Designing a small binder for a pirin family protein

This site poses a problem of mixed chemistry. Our target, a pirin family protein from Pseudomonadota, sets aromatic rings and prolines among histidines, charged side chains and exposed backbone. A binder must cover the greasy surfaces without stranding the polar groups between them. All structures and binding effects here are model predictions, and experiments might show something different.

The target: MSEHPLHYRAVEMAEGAGAHVKRLFPVAGLHHVDPFVLLDEFFVGAGAGFPDHPHRGFEAITYLFAGGMHHRDNLGNDSVVSAGGAQVFTAGRGIVHSEAPHGQETAHGIQLWINMAQIHKDLPPAYQPVDADQLPVQELPFGRVRTVVGPGSPIHLHTAVNYHDVELEHEGEFHVAVPAHHTGLLYAVSGTPEVLEEVLTAGEALLLGGGSVLTVYAEQPCRFICLSGQPHGEPINQHGPFVD

The starting binder: MDFVEFLLENLNDEDFIEKYVKKFKELYEKYNDSAKLQSAGYKVLKKYGKEDLLDEIYKRLGDPYIPQ

A model of the two together, with the target as the first chain:
Amino acid sequence: MSEHPLHYRAVEMAEGAGAHVKRLFPVAGLHHVDPFVLLDEFFVGAGAGFPDHPHRGFEAITYLFAGGMHHRDNLGNDSVVSAGGAQVFTAGRGIVHSEAPHGQETAHGIQLWINMAQIHKDLPPAYQPVDADQLPVQELPFGRVRTVVGPGSPIHLHTAVNYHDVELEHEGEFHVAVPAHHTGLLYAVSGTPEVLEEVLTAGEALLLGGGSVLTVYAEQPCRFICLSGQPHGEPINQHGPFVD
Amino acid sequence: MDFVEFLLENLNDEDFIEKYVKKFKELYEKYNDSAKLQSAGYKVLKKYGKEDLLDEIYKRLGDPYIPQ
Repeated sequence: MSEHPLHYRAVEMAEGAGAHVKRLFPVAGLHHVDPFVLLDEFFVGAGAGFPDHPHRGFEAITYLFAGGMHHRDNLGNDSVVSAGGAQVFTAGRGIVHSEAPHGQETAHGIQLWINMAQIHKDLPPAYQPVDADQLPVQELPFGRVRTVVGPGSPIHLHTAVNYHDVELEHEGEFHVAVPAHHTGLLYAVSGTPEVLEEVLTAGEALLLGGGSVLTVYAEQPCRFICLSGQPHGEPINQHGPFVD
Repeated sequence: MDFVEFLLENLNDEDFIEKYVKKFKELYEKYNDSAKLQSAGYKVLKKYGKEDLLDEIYKRLGDPYIPQ
């Protein structure tokens, strides 16, 4: 029962005019998936965004499917990243930043927060923009995979994480192996990927146990995120933008 | 009344956190834009050296008010 992959659906939330998110966690039914403490699929239209606000205690990856995102922070960074790229920050002891869509296209992507172990939460803040051409892409017979975090990626976190953006065509397959000491997560962005006799639609996810070996199948074009991370096994004290 | 003006008028009250949270929720319900309200609140608290109040404020606001 609980050993069967747990199936979750993100909760849609509006954020003013022109923006909304699909939040997988934290929500009432799922507070976190250690080491992951927030997963939002965001849709931020021109003129919307997130003015200056503080963060601490975790690392974040803003990964874009479409559009662009403009980041500014109190470290003096000012950058734009577009589709296929990522904005990575270590909040550590604290960072203040803003995010706004760049250009007229809706910024569509994933916001992922990765908890830092307690011993690392006092590290200085840092920021790294990563353009799409810096992230490895592997072509598959019926699809393609971008490595956001993993071998060959310039993104290095203080937490062990694997993060892949997977696009499959009709008849496409993607093989998943979750390390024994990781927790895994598969989140459907579009289409109807099928795995472990489950069919996922956009905004649905499966939680995968360490050591899981499985195949994702595509009857039609689909896109999904495949994550795994090594749990810290420490108390998680999250309040708004802070993870202490 | 806008959120910044409200906060400035109540900044030194014993029940400031309670007033902050109540007013924030009132304005969010009306305008549905927590990102702007959170940023405005942060800026006021920073300007007056009261950033330490943010911990309890966010605990009382809850999960739907998480800025990206």

The binder meets the target through its third and fourth helices, a loop before them, and a tail ending at residue 68. Every mutation is in the binder, and each round is compared with the baseline, the best design so far.

Round 1. Tyrosine 58 to leucine. It seems from the prediction that this variant binds far less strongly than the baseline. The tyrosine lies along the target's His239, Gly240, Pro241 and Phe242, while with leucine no reliable binding arrangement emerges. Presumably the smaller, branched side chain cannot cover that loop as a broad ring does. We keep tyrosine.

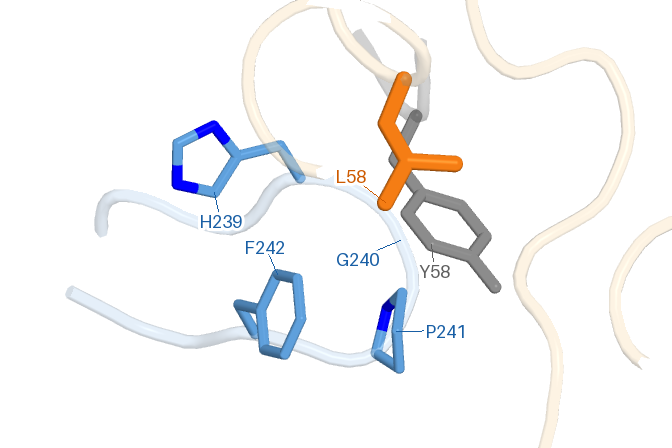
Tyrosine 58 to leucine beside target residues His239 to Phe242, with the old side chain gray, the new one orange and the target's residues blue. The close-ups each come from a single predicted structure, whose polar contacts are dashed; the discussion ignores those that don't recur across predictions.

Round 2. Glutamate 18 to aspartate, asparagine 32 to lysine, aspartate 63 to asparagine, and glutamine 68 to isoleucine. Introduced together, these produce a predicted gain in binding. Ile68 gives up hydrogen bonds to the target's His53, His55, His97 and Glu99, but reaches Leu38, Asp40 and Trp113 and bonds through its backbone to Gln111. Asn63 settles against target Pro26, and binder Pro64 against Met13. Position 32 keeps its backbone bond, and position 18 stays off the interface. Better nonpolar packing may help, though no single mutation can take the credit. All four enter the baseline.

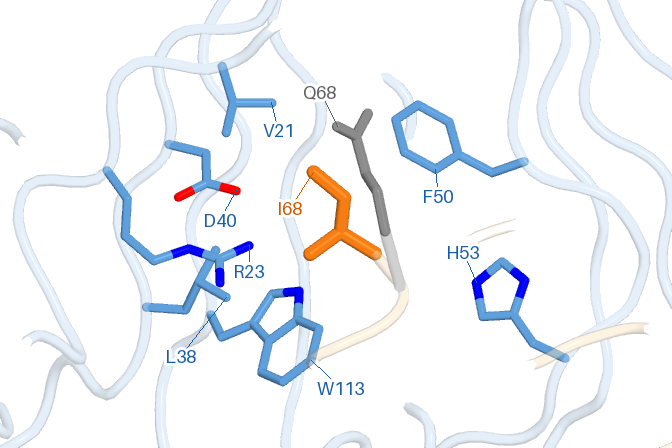
Glutamine 68 to isoleucine among target residues including Leu38, Asp40, Phe50 and Trp113.

Round 3. Lysine 32 to leucine, aspartate 33 to tyrosine, serine 34 to glutamate, and lysine 59 to asparagine. When we examine modelled binding, the result is a large loss. Glu34 replaces a hydroxyl that bonds to the target's Glu15 with a like charge, plausibly a repulsion. Tyr33 and Asn59 only graze the target's Gly16 and His239, where their predecessors sit snugly, although Leu32 preserves its backbone bond. The baseline stands.

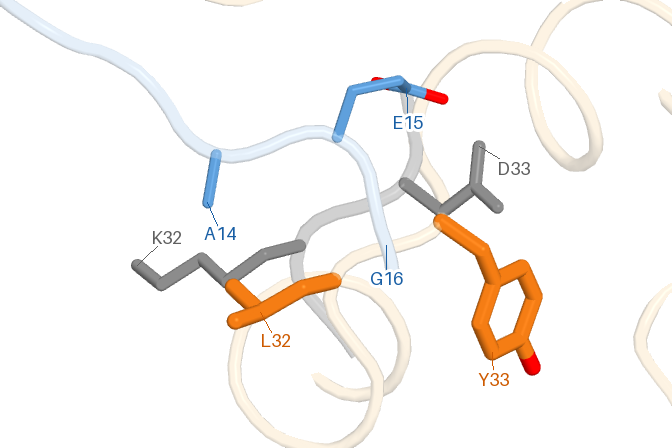
Lysine 32 to leucine and aspartate 33 to tyrosine beside the target's Ala14, Glu15 and Gly16.

Round 4. Alanine 35 to glycine, lysine 59 to histidine, asparagine 63 to alanine, and isoleucine 68 to aspartate. For predicted binding, this set is very harmful. The complex is too uncertain to read new contacts from. We can suspect Asp68, which would bring negative charge toward the target's Asp40 and its nonpolar neighbours, and Gly35, which removes a methyl group from target Phe50 and may weaken the helix. None is retained.

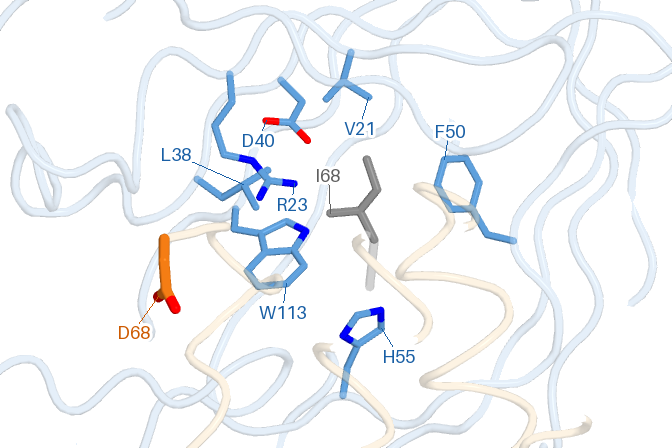
Isoleucine 68 to aspartate, overlaid on the baseline pose near the target's Leu38, Asp40, Phe50 and Trp113.

Round 5. Glutamate 14 to aspartate. With this mutation, the binder's predicted hold is essentially unchanged. Neither residue makes lasting contact with the target, and shortening the side chain preserves its charge. Glutamate stays.

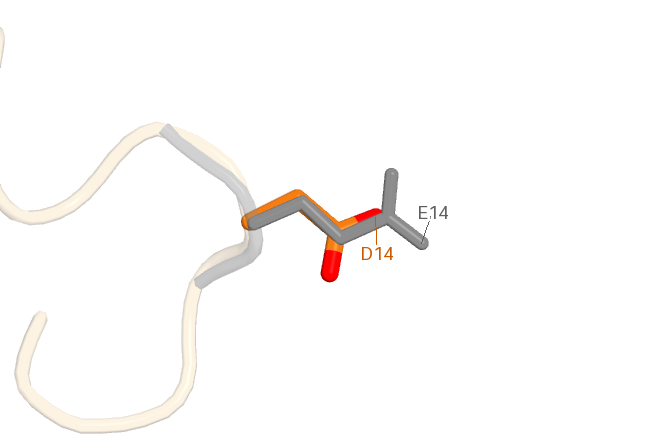
Glutamate 14 to aspartate, with no target residue near enough to draw.

Round 6. Proline 64 to glutamate. This variant appears, in the model, to bind more strongly. The position itself loses contact: proline rests on the target's Met13 and makes a backbone bond to Arg23, whereas glutamate merely brushes Arg23. Elsewhere, binder Asn63 gains packing and a hydrogen bond with target Gln238, and binder Tyr58 reaches target Pro54. Removing proline's rigid ring may let the tail seat better. Glu64 joins the baseline.

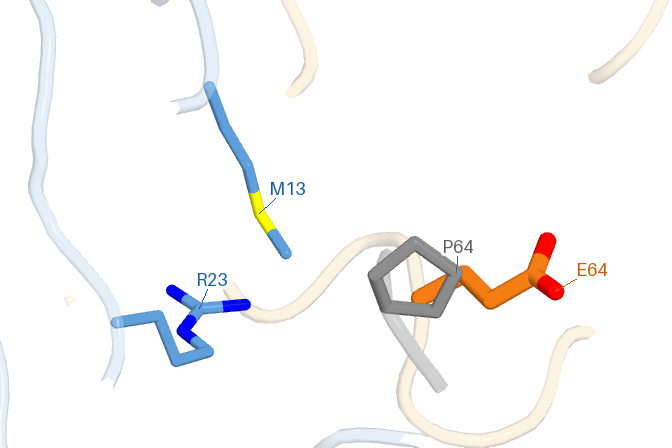
Proline 64 to glutamate near the target's Met13 and Arg23.

Round 7. Lysine 32 to glutamine, alanine 35 to leucine, lysine 43 to methionine, and isoleucine 66 to asparagine. Placed in the baseline, these produce a large computed loss in binding. Asn66 abandons the target's Pro26, Leu38 and Trp113, a nonpolar patch ill suited to an amide, and binder Pro67 loses its contacts too. Met43 leaves target Asp52. Gln32 keeps its backbone bond and Leu35 adds contacts, evidently without compensating. We discard the set.

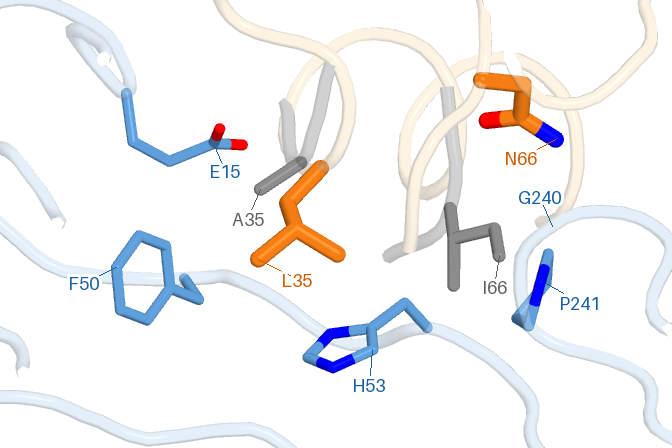
Isoleucine 66 to asparagine and alanine 35 to leucine, with the old binder overlaid on the new pose, near target Glu15, Phe50, His53, Gly240 and Pro241.

Round 8. Serine 34 to asparagine, leucine 54 to tryptophan, proline 67 to isoleucine, and isoleucine 68 to histidine. Here the predicted result is a large loss relative to the baseline. His68 makes new hydrogen bonds, including one to the target's Asp40, but leaves Leu38 and Trp113. Ile67 trades target Pro241 for Phe50, Trp54 meets Phe242, and Asn34 remains marginal. The rearranged tail may cost more than the new contacts repay. The baseline stays.

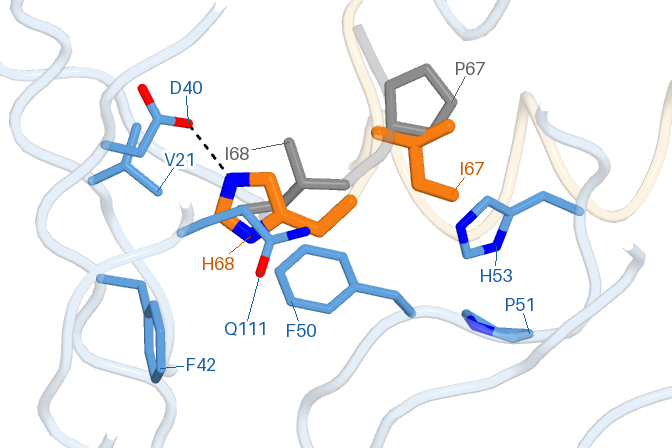
Isoleucine 68 to histidine and proline 67 to isoleucine near target residues including Asp40, Phe50, His53 and Gln111.

Round 9. Asparagine 63 to aspartate. For modelled binding, this reversion is harmful. Both residues rest on the target's Pro26, but only asparagine bonds to the backbone of Gln238 and Gly240. The two are nearly the same shape, so the likely difference is that an amide can donate hydrogen bonds to backbone carbonyls and a carboxylate cannot. We keep asparagine.

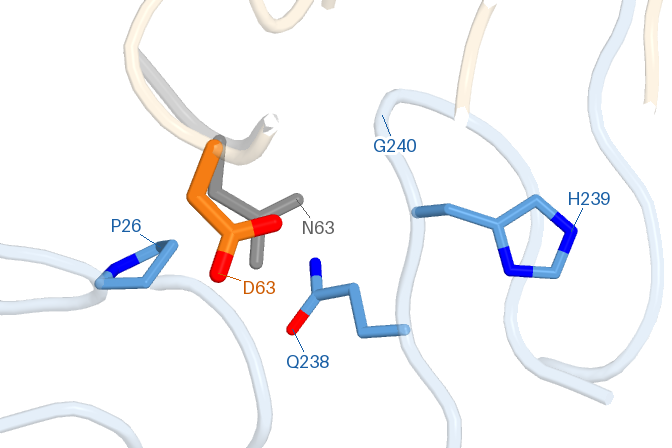
Asparagine 63 to aspartate beside the target's Pro26, Gln238, His239 and Gly240.

Round 10. Tyrosine 28 to phenylalanine. The computed hold on the target stays about the same. Removing the hydroxyl ends a glancing contact with target Ala14, and binder Asn63 slips off target Pro26, apparently at little cost. Tyrosine remains.

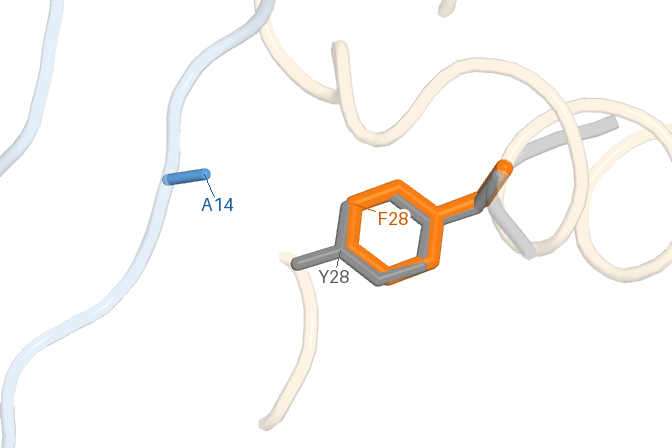
Tyrosine 28 to phenylalanine near the target's Ala14.

Round 11. Alanine 35 to serine, aspartate 55 to tryptophan, proline 67 to asparagine, and isoleucine 68 to methionine. This variant is predicted to bind less strongly. Trp55 exchanges a salt bridge with the target's Arg56 for nonpolar contacts. Ser35 and Asn67 move toward target Pro51, and Met68 toward Pro241. The whole binder shifts and loses its backbone bond to target Gly16, so the cause is hard to localize. Nothing carries forward.

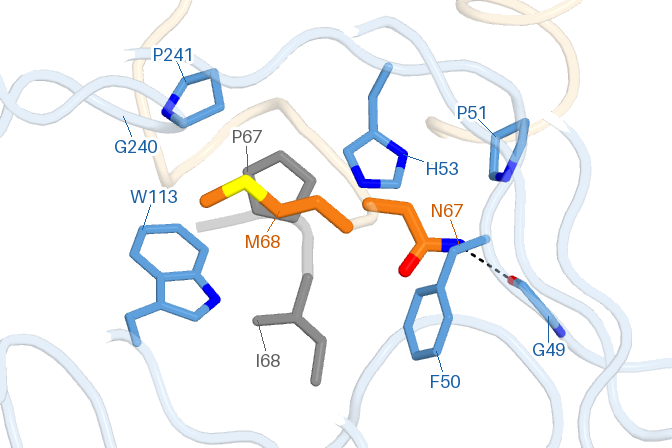
Isoleucine 68 to methionine and proline 67 to asparagine near target residues including Gly49, Phe50, Trp113 and Pro241.

Round 12. Aspartate 33 to glutamine, tyrosine 42 to histidine, leucine 54 to isoleucine, and glutamate 64 to methionine. Together they produce a large drop in predicted binding. Tyr42 covers the target's Pro54 and Val96, while the smaller, more polar histidine only skims Asp52, a plausible source of the loss. Gln33 and Met64 lose touch with the target, Ile54 stays peripheral, and binder Ser39 loses its hydrogen bond. The baseline is kept.

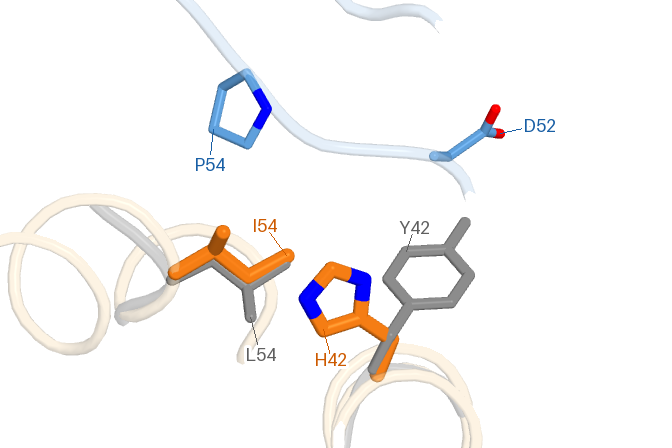
Tyrosine 42 to histidine and leucine 54 to isoleucine, with the old binder overlaid on the new pose, near target Asp52 and Pro54.

Round 13. Lysine 59 to arginine. On modelled binding, the result is rough parity with the baseline. Both long, positive side chains lie against the target's His239, and the guanidinium finds no additional partner. Lysine stays.

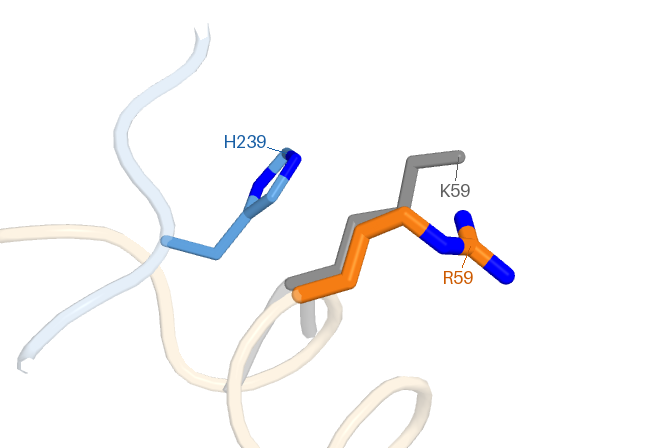
Lysine 59 to arginine beside the target's His239.

Round 14. Lysine 46 to serine, aspartate 52 to glutamate, glycine 62 to valine, and isoleucine 68 to phenylalanine. For predicted binding, the combination is detrimental. Phe68 leaves the target's Leu38 and Trp113 for a region around Phe42, Met69 and Glu99. None of the other three makes sustained contact, though replacing the flexible glycine could strain the tail, and binder Asn63 does lose its packing against target Gln238. We adopt none of them.

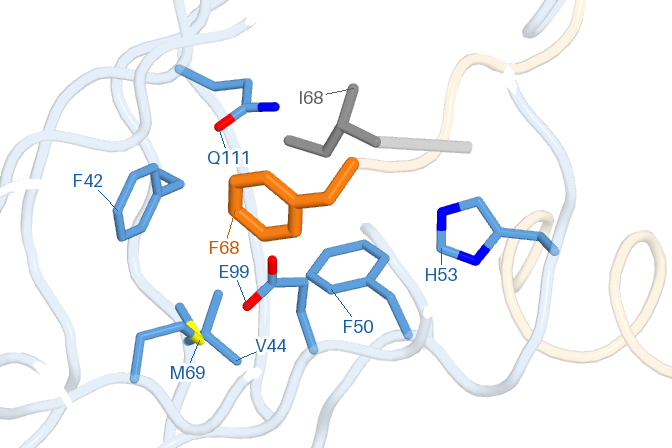
Isoleucine 68 to phenylalanine among target residues including Phe42, Phe50, Met69 and Glu99.

Round 15. Lysine 32 to serine, aspartate 33 to histidine, lysine 43 to arginine, and isoleucine 68 to arginine. With these, the binder's predicted hold loosens. Arg68 forms a salt bridge with the target's Glu99 but vacates Leu38 and Trp113, and burying its charge may be costly. Arg43 loses target Asp52, while Ser32 and His33 maintain their contacts with target Gly16. The baseline stands.

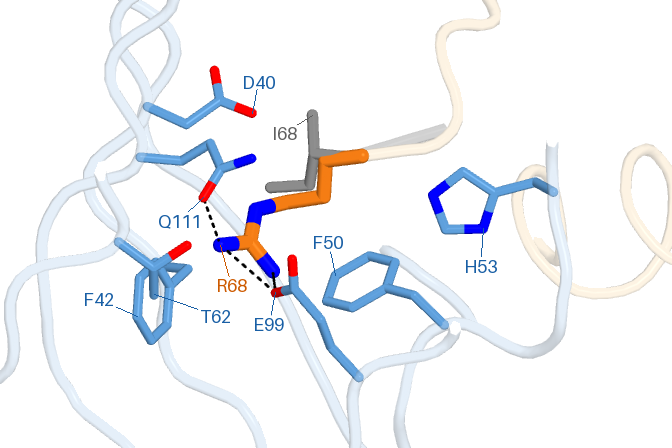
Isoleucine 68 to arginine among target residues including Asp40, Phe50, Glu99 and Gln111.

The best design is therefore the one from round 6, carrying Asp18, Lys32, Asn63, Glu64 and Ile68. It is predicted to bind better than the start, with a confidently modelled interface.

Its sequence: MDFVEFLLENLNDEDFIDKYVKKFKELYEKYKDSAKLQSAGYKVLKKYGKEDLLDEIYKRLGNEYIPI

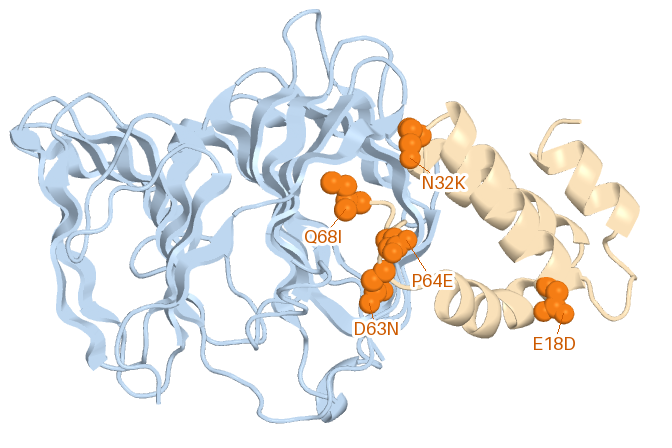
The whole final complex, with the target pale blue, the binder pale orange and the side chains that differ from the start as orange spheres.

So what does this target want? The clearest lessons come from single mutations. The predictions favor a broad ring at binder position 58 over the target's His239 to Phe242 loop, an amide at 63 to bond with that loop's backbone, and glutamate over proline at 64. Positions 14, 28 and 59 tolerate conservative swaps.

Less directly, the predictions favor isoleucines at 66 and 68 against the target's Leu38 and Trp113, with Pro67 between them, and Tyr42 over target Pro54 and Val96. Support comes from the binder's backbone at 32, a small Ala35 against target Phe50, Ser39 and Lys43 at target Asp52, and Asp55 paired with target Arg56. They argue against an acid facing the target's Glu15 or Asp40, and against giving up the tail's nonpolar fit simply to add hydrogen bonds or a salt bridge.